# A nanobody against a uPAR/Ly6 domain protein

A lone arginine stands out on this target, the only charged residue in a site made largely of aromatic and aliphatic side chains. The target is a uPAR/Ly6 domain-containing protein from the fish group Percomorphaceae, and the binder is a 125-residue nanobody. All structures and outcomes here come from computational prediction, and real molecules may behave differently.

Target sequence: MRAALGVLLFFLTLYQGEALRCHVCFSRQSDLCTPTKIQTCPAGQNACAAVRLCFIIVGSSFRGCMNMAVCQGYITAPGVFARCCSTDLCNRSSSFNLRTT

Starting nanobody: EVQLLESGGGEVQPGGSLRLSCAASGFILRFEIVSWYRQAPGKQREWVSTIYIGGYKEYAESVKGRFTISRDNAKNTLYLQMSSLRAEDTAVYYCAKAGEGNFVGYKGEEDFDYWGQGTLVTVKP

The two are predicted to dock like this:
């Protein structure tokens, strides 16, 4: 069925390039910031992040689009608390409990 | 004052190795996103490699498997170990620090606020 293959390829191309959406914010406080906008992630940024930087003399927090491998690197960093997820708008929750199951 | 000073450039034969250093002052390198860029004669500056705050490392496709970025937090110094050098690696190499509030690590020059003066690497034809 040549026509059915063409329709399938068309639908596959429709689903290609669909971009993840993430909440976005930034704050100079280590408490996790409140979302201020939504961003459609550019190619290569396949995760939503929520990150707290809790260094002794430096504190910041942010939410946004990120490459998943970069985001996973934040999870393991000392003084950093991060959550990484890959579903639509998944990085909204506010918590000092950024550890996910 | 933020300063970045590259060193370690020089002439090398194809297949050779060099290690570049970037001494940072005025900021704590471990708490920033820092990158290597290069500019070949007559070309635009291009991204080479980035190390993120968490230690994750990225490389341009043209250098994967040949270059290694690293840092020494005690010396506040960024490194680029280059191996299997080719003529197309000839360029001035720069280190750069991401701007304040940029924690996601973009690869465009506009995302970096501070640049070193560069160190020349020449790979003989």
């Amino acid at each position: 069925m040549r026509a059915a293959l063409g329709v399938l390829l068309f639908f596959l191309t429709l689903y290609q390039g669909e971009a993840l959406r993430c909440h976005v914010c930034f704050s100079r406080q280590s408490d996790l910031c409140t979302p201020t906008k939504i961003q459609t992630c550019p190619a290569g940024q396949n995760a939503c992040a929520a990150v707290r930087l809790c260094f002794i003399i430096v504190g910041s927090s942010f939410r946004g689009c990120m490459n998943m491998a970069v985001c996973q690197g934040y999870i393991t960093a000392p003084g950093v608390f991060a959550r990484c997820c890959s579903t639509d708008l998944c990085n909204r929750s506010s918590s000092f409990n950024l550890r996910t199951t | 004052e933020v300063q970045l000073l590259e060193s370690g450039g020089g002439e090398v034969q194809p297949g050779g190795s060099l290690r570049l250093s970037c001494a940072a002052s005025g900021f704590i390198l471990r708490f920033e996103i820092v990158s290597w860029y290069r500019q070949a004669p007559g070309k635009q500056r291009e991204w080479v490699s980035t190390i993120y705050i968490g230690g994750y490392k990225e490389y341009a496709e043209s250098v994967k498997g040949r270059f290694t970025i690293s840092r020494d937090n005690a010396k506040n110094t960024l490194y680029l170990q280059m191996s299997s050098l080719r003529a197309e690696d000839t360029a001035v190499y720069y280190c750069a620090k991401a701007g304040e509030g940029n924690f996601v690590g973009y690869k465009g020059e506009e995302d970096f606020d501070y640049w070193g003066q560069g160190t020349l690497v020449t790979v003989k034809p």

Numbering runs sequentially along each chain and follows no antibody scheme. In the starting model, the binder's CDR3 makes a salt bridge from Glu100 to that arginine, Arg28. Binder Phe103 lies on target strand residues Phe26, Leu53, Ser60 and Phe62, with a backbone hydrogen bond to target Tyr74, while binder Val104 meets target Met66. In CDR2, Tyr52 and Tyr56 rest on the target helix carrying Ala69 and Val70. In CDR1, Phe31 touches Phe55 of a target loop.

Each step makes one or more replacements in the parent, meaning the best design so far.

## CDR1 and the surrounding contacts

Step 1 is Phe31Met in CDR1, and predicted binding is essentially unchanged. Methionine keeps the contact with target Phe55 and also reaches Val58. A flexible hydrophobic chain seems to serve about as well as the ring here, and the parent stays.

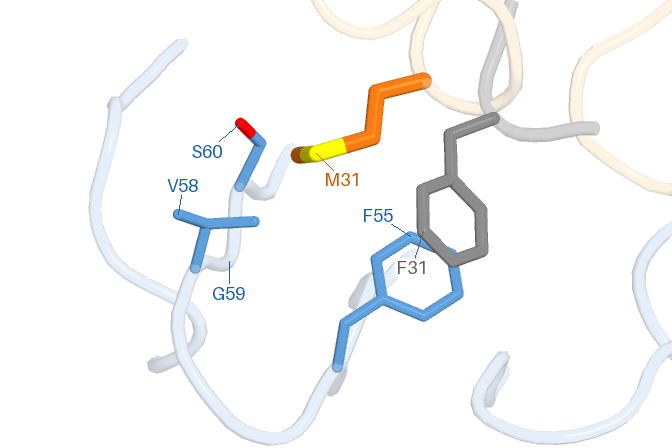
Phe31Met beside target Phe55, Val58, Gly59 and Ser60, with the old side chain gray, the new one orange and the target's residues blue. These views use one predicted model apiece and draw its polar contacts as dashes; the text counts only contacts that most of the models share.

Step 2, Arg30Ser in CDR1, also leaves predicted binding about the same. Neither residue holds a lasting contact with the target in this background, which probably explains the indifference. The serine is not kept.

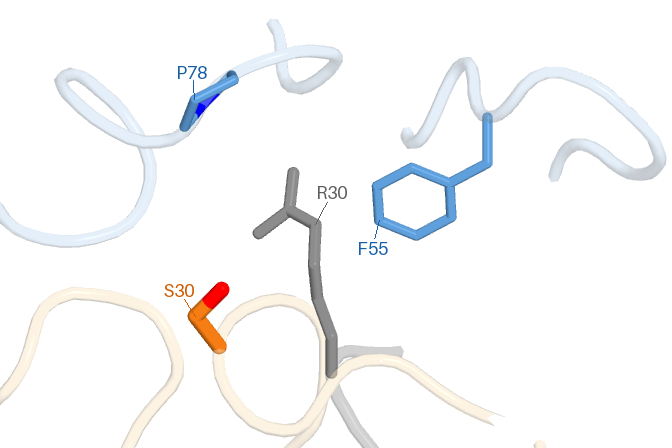
Arg30Ser, shown with target Phe55 and Pro78.

Step 3 pairs Tyr52Thr in CDR2 with Glu100Asp in CDR3 and is predicted to weaken binding. The parent's tyrosine rests on target Val70 and its glutamate pairs with Arg28. Both new side chains are shorter and may fall short of those partners, but the variant cannot be placed reliably, and neither replacement can be singled out.

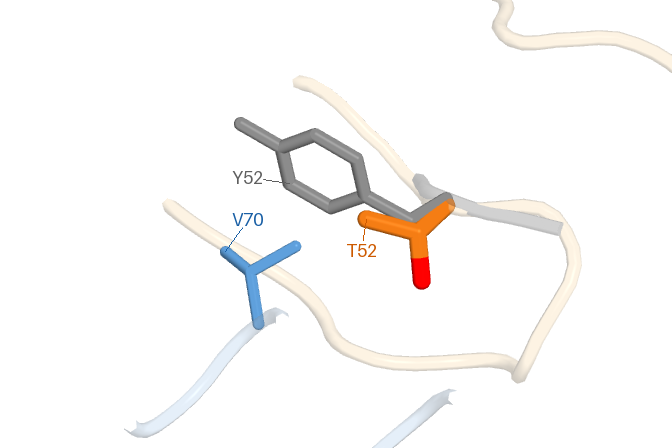
Tyr52Thr near target Val70, with the variant laid onto the parent's pose.

Step 4 combines Phe31Met with Tyr106Gly in CDR3 and is predicted to stabilize the complex greatly. Met31 again touches target Phe55 and Val58. Tyr106 only grazes target Gln45, and glycine makes no lasting contact, yet binder Phe103 now also packs against target Val51, Ser61 and Tyr74.

Since Phe31Met alone is neutral, the gain appears to need Gly106, by itself or together with Met31. Removing a bulky side chain may let CDR3 settle more closely. This variant becomes the parent.

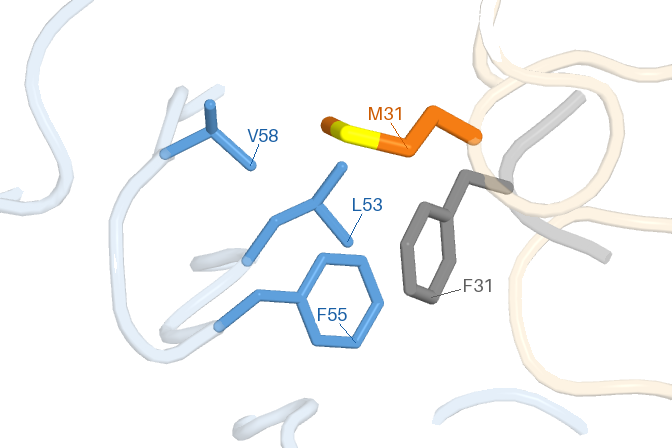
Phe31Met with target Leu53, Phe55 and Val58.

## The helix and the adjoining strands

Step 5 makes Tyr52Phe and Ile53Val in CDR2, and predicted binding is sharply reduced. In the parent, Tyr52 contacts target Val70, while Ile53 lies against target Leu53 and Tyr74. The pair removes only a hydroxyl and a methyl group, yet no dependable binding pose emerges. Looser packing between strand and helix is one possible cause.

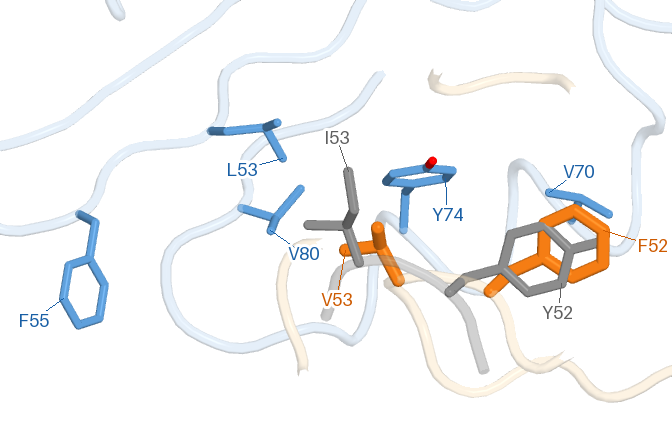
Ile53Val and Tyr52Phe among target Leu53, Phe55, Val70, Tyr74 and Val80.

Step 6, Arg30Lys with Phe103Lys, is far inferior by the score. The parent's Arg30 merely brushes target Phe55, whereas Phe103 fills a hydrophobic patch that includes target Phe26, Val51, Leu53, Phe62 and Tyr74. Burying a charge there is the likelier problem, although the replacements come together and the variant's placement is uncertain.

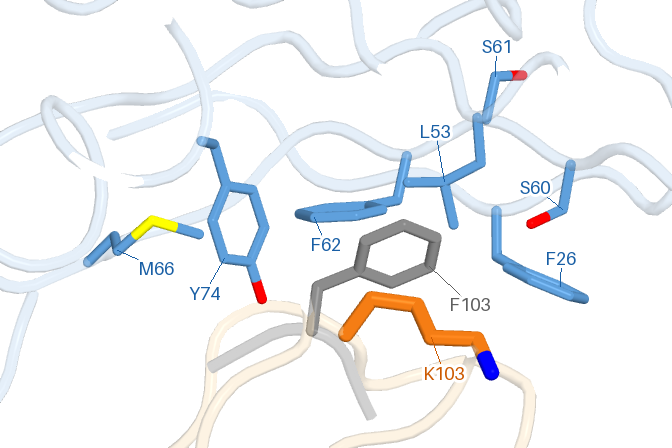
Phe103Lys with nearby target residues, including Phe26, Leu53, Phe62 and Tyr74.

Step 7 introduces Glu32Tyr in CDR1 and Tyr56Met in CDR2, and is predicted to strengthen binding greatly. Position 32 has no persistent target contact before or after, and Met56 covers target Ala69 and Val70 as the tyrosine does, so the local contacts do not explain the gain.

Elsewhere, binder Ile28 reaches target Val58, Met31 adds target Leu53 and Gly59, and Phe103 gives up target Ser60 and Ser61. This suggests that CDR1 seats more closely, though either replacement could be responsible. Both pass into the new parent.

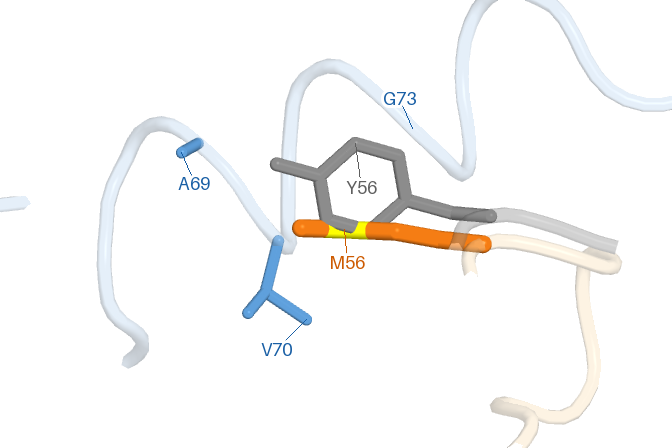
Tyr56Met against target Ala69, Val70 and Gly73.

Step 8, Phe103Trp, is predicted to destabilize the complex severely. The indole still touches target Phe26 and Phe62, but trades Val51, Leu53 and Tyr74 for Val24, Gly64 and Met66. The backbone hydrogen bond to Tyr74 disappears, and binder Val104 loses target Phe62. The larger ring apparently cannot occupy the phenylalanine's seat.

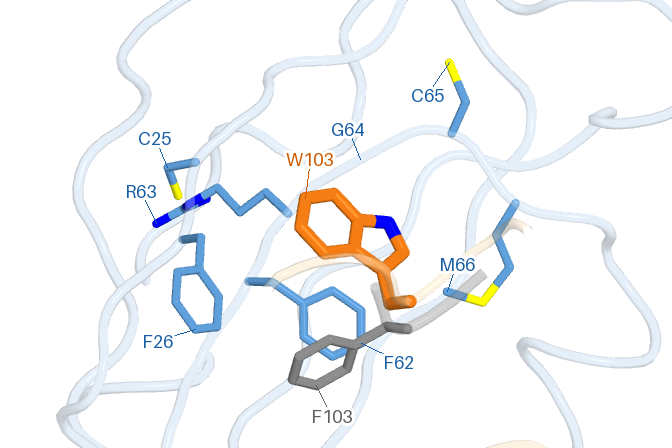
Phe103Trp with target residues including Phe26, Phe62, Gly64 and Met66.

## The target loops at Arg28 and Phe55

With Glu100Arg in step 9, predicted binding is reduced. Glutamate lies against target Phe26 and Arg28 and forms the salt bridge. Arginine still touches Arg28, but loses Phe26 and brings two positive charges together, presumably turning attraction into repulsion.

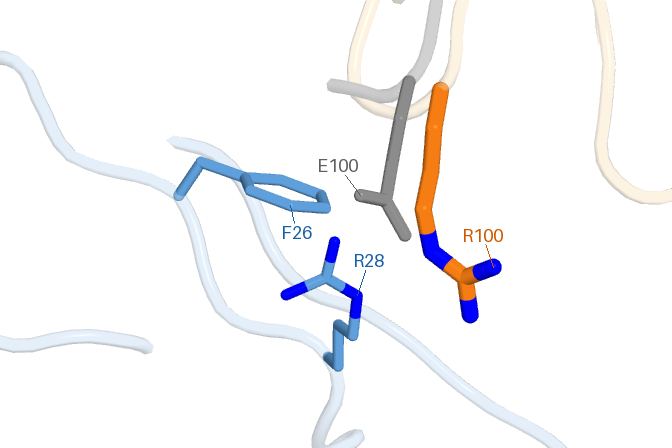
Glu100Arg beside target Phe26 and Arg28.

Step 10 joins Met31Arg to the reversion Met56Tyr, and the result is inferior by the score. Arg31 retains target Phe55 and Val58 but not Leu53 or Gly59, while Tyr56 keeps the same helix partners. Binder Ile28 also leaves target Val58, and Glu100 loses its packing against Arg28. A charged group may suit this nonpolar loop poorly, but the tyrosine could share the cost.

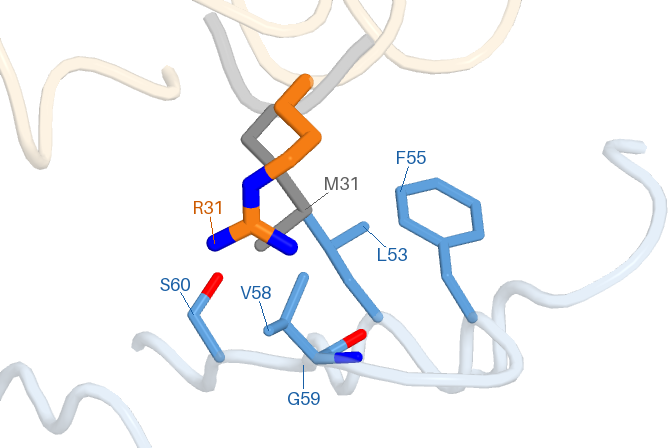
Met31Arg with target Leu53, Phe55, Val58, Gly59 and Ser60.

## CDR3 and CDR2 across the strands and helix

Step 11 combines Arg30Gly in CDR1 with Val104Ser in CDR3 and leaves predicted binding about level. In this parent, Arg30 lies on target Phe55 and hydrogen-bonds to the backbone of Pro78, whereas glycine only skims Phe55. Ser104 keeps valine's contact with target Met66, loses Phe62 and gains a hydrogen bond to the backbone of Cys65. Losses and gains may cancel, and the parent is retained.

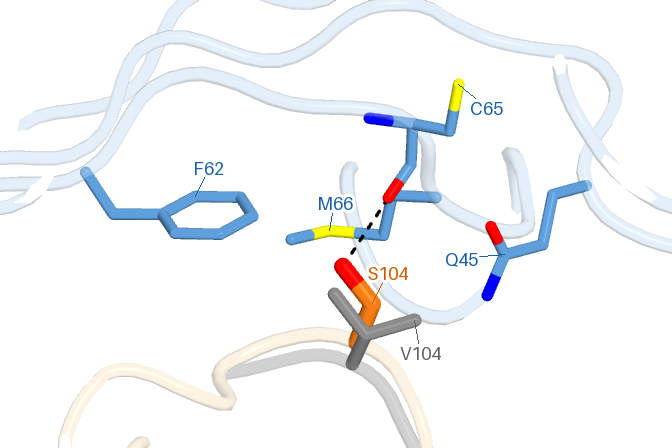
Val104Ser with target Gln45, Phe62, Cys65 and Met66.

Step 12, Tyr52Ser with Phe103Tyr, is predicted to weaken binding greatly. Serine removes the ring that covers target Val70, and tyrosine adds a hydroxyl to a ring surrounded by hydrophobic target residues. Either could be costly, and without a trustworthy pose the contacts cannot distinguish them.

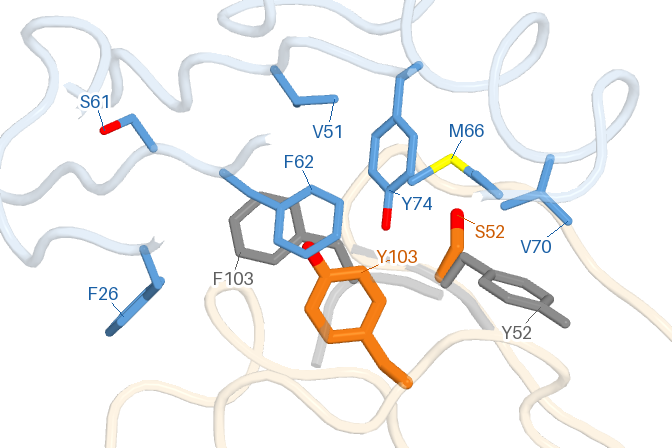
Phe103Tyr and Tyr52Ser laid onto the parent's pose, with target residues including Phe26, Phe62, Val70 and Tyr74.

Step 13 makes Tyr52Phe alone, and predicted binding is effectively unchanged. The ring stays on target Val70, while binder Ile53 exchanges target Tyr74 for Phe55. The hydroxyl thus seems dispensable. That casts suspicion on Ile53Val in step 5, although the parent there is different. Tyr52 remains.

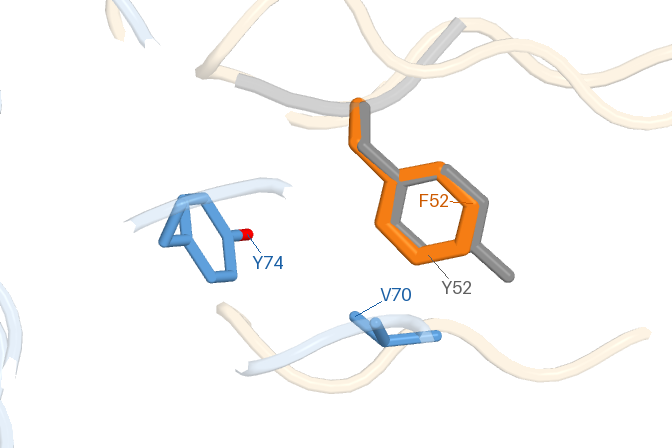
Tyr52Phe near target Val70 and Tyr74.

Phe103Val, in step 14, is far inferior by the score. Valine preserves the backbone hydrogen bond and touches target Leu53, Phe62, Met66 and Tyr74, but no longer reaches Phe26 or Val51. In CDR1, Ile28 loses target Val58, and Met31 loses target Leu53 and Gly59. Hydrophobicity alone appears insufficient without the reach of the phenyl ring.

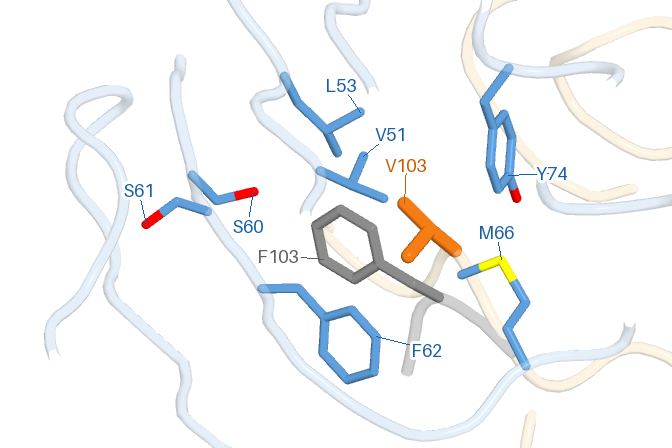
Phe103Val among target residues including Val51, Leu53, Phe62, Met66 and Tyr74.

Step 15 is Gly101Val in CDR3, which is predicted to destabilize the complex strongly. Glycine makes only glancing contact with target Phe26 and Phe62. Valine presses on Phe26, but binder Phe103 loses its packing against target Val51 and Tyr74, and Val104 loses target Phe62. A branched side chain probably crowds the loop or restricts its backbone.

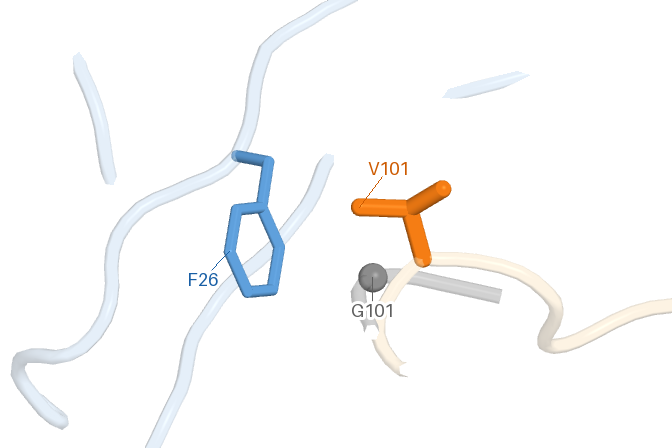
Gly101Val next to target Phe26.

Step 16 makes Val104Ser alone, and predicted binding is improved. Serine again stays on target Met66 and swaps the Phe62 contact for a hydrogen bond to the backbone of Cys65. That bond plausibly outweighs the lost packing, which includes binder Ile28 on target Val58. Since step 11 has the same parent, Arg30Gly appears to offset this benefit there. Ser104 is carried forward.

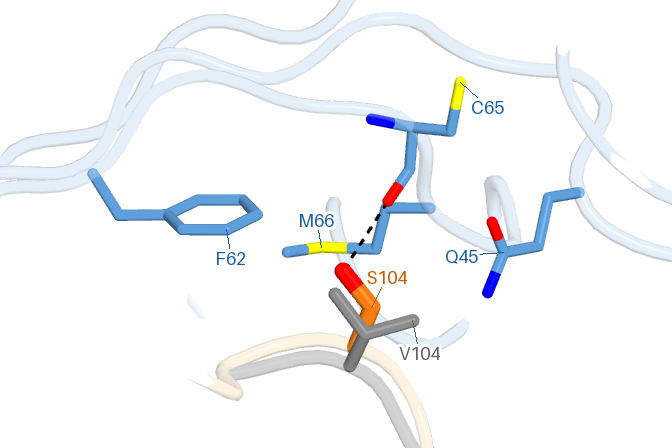
Val104Ser beside target Gln45, Phe62, Cys65 and Met66.

## The interface as a whole

The step 16 variant ranks highest and is far superior to the start by the score, with a confidently predicted interface. It carries Phe31Met, Glu32Tyr, Tyr56Met, Val104Ser and Tyr106Gly.

Final sequence: EVQLLESGGGEVQPGGSLRLSCAASGFILRMYIVSWYRQAPGKQREWVSTIYIGGMKEYAESVKGRFTISRDNAKNTLYLQMSSLRAEDTAVYYCAKAGEGNFSGGKGEEDFDYWGQGTLVTVKP

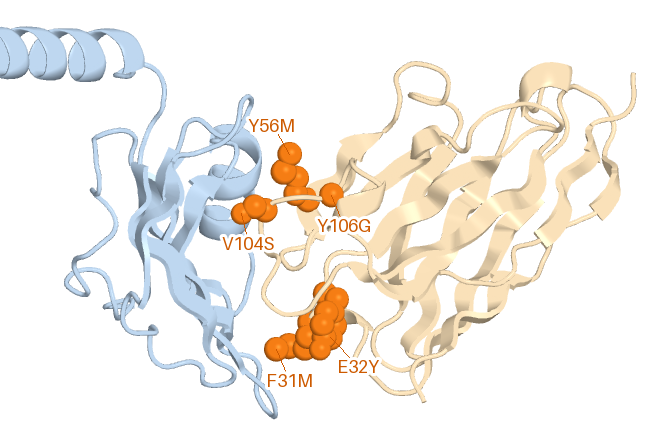
The whole final complex, with the target pale blue, the binder pale orange and side chains that differ from the start as orange spheres.

The predictions favor a binder anchored by phenylalanine at 103 on the target's hydrophobic strands. Tryptophan and valine both do much worse, as do the paired replacements containing lysine or tyrosine. Around this anchor, they favor Glu100 opposite target Arg28, glycine at 101, and a serine at 104 that can bond to the target backbone. Glycine at 106 is preferred to tyrosine, at least alongside Met31.

At the helix, the modelled preference is for an aromatic ring at binder position 52, with or without its hydroxyl, and for keeping Ile53. Met56 and Tyr32 are supported as a pair. At the target's Phe55 loop, a hydrophobic residue such as methionine suits position 31, and Arg30 seems worth keeping once it engages the target. The predictions argue against positive charge at 100, bulk at 101, and probably any charged side chain on the hydrophobic patches met by positions 31 and 103.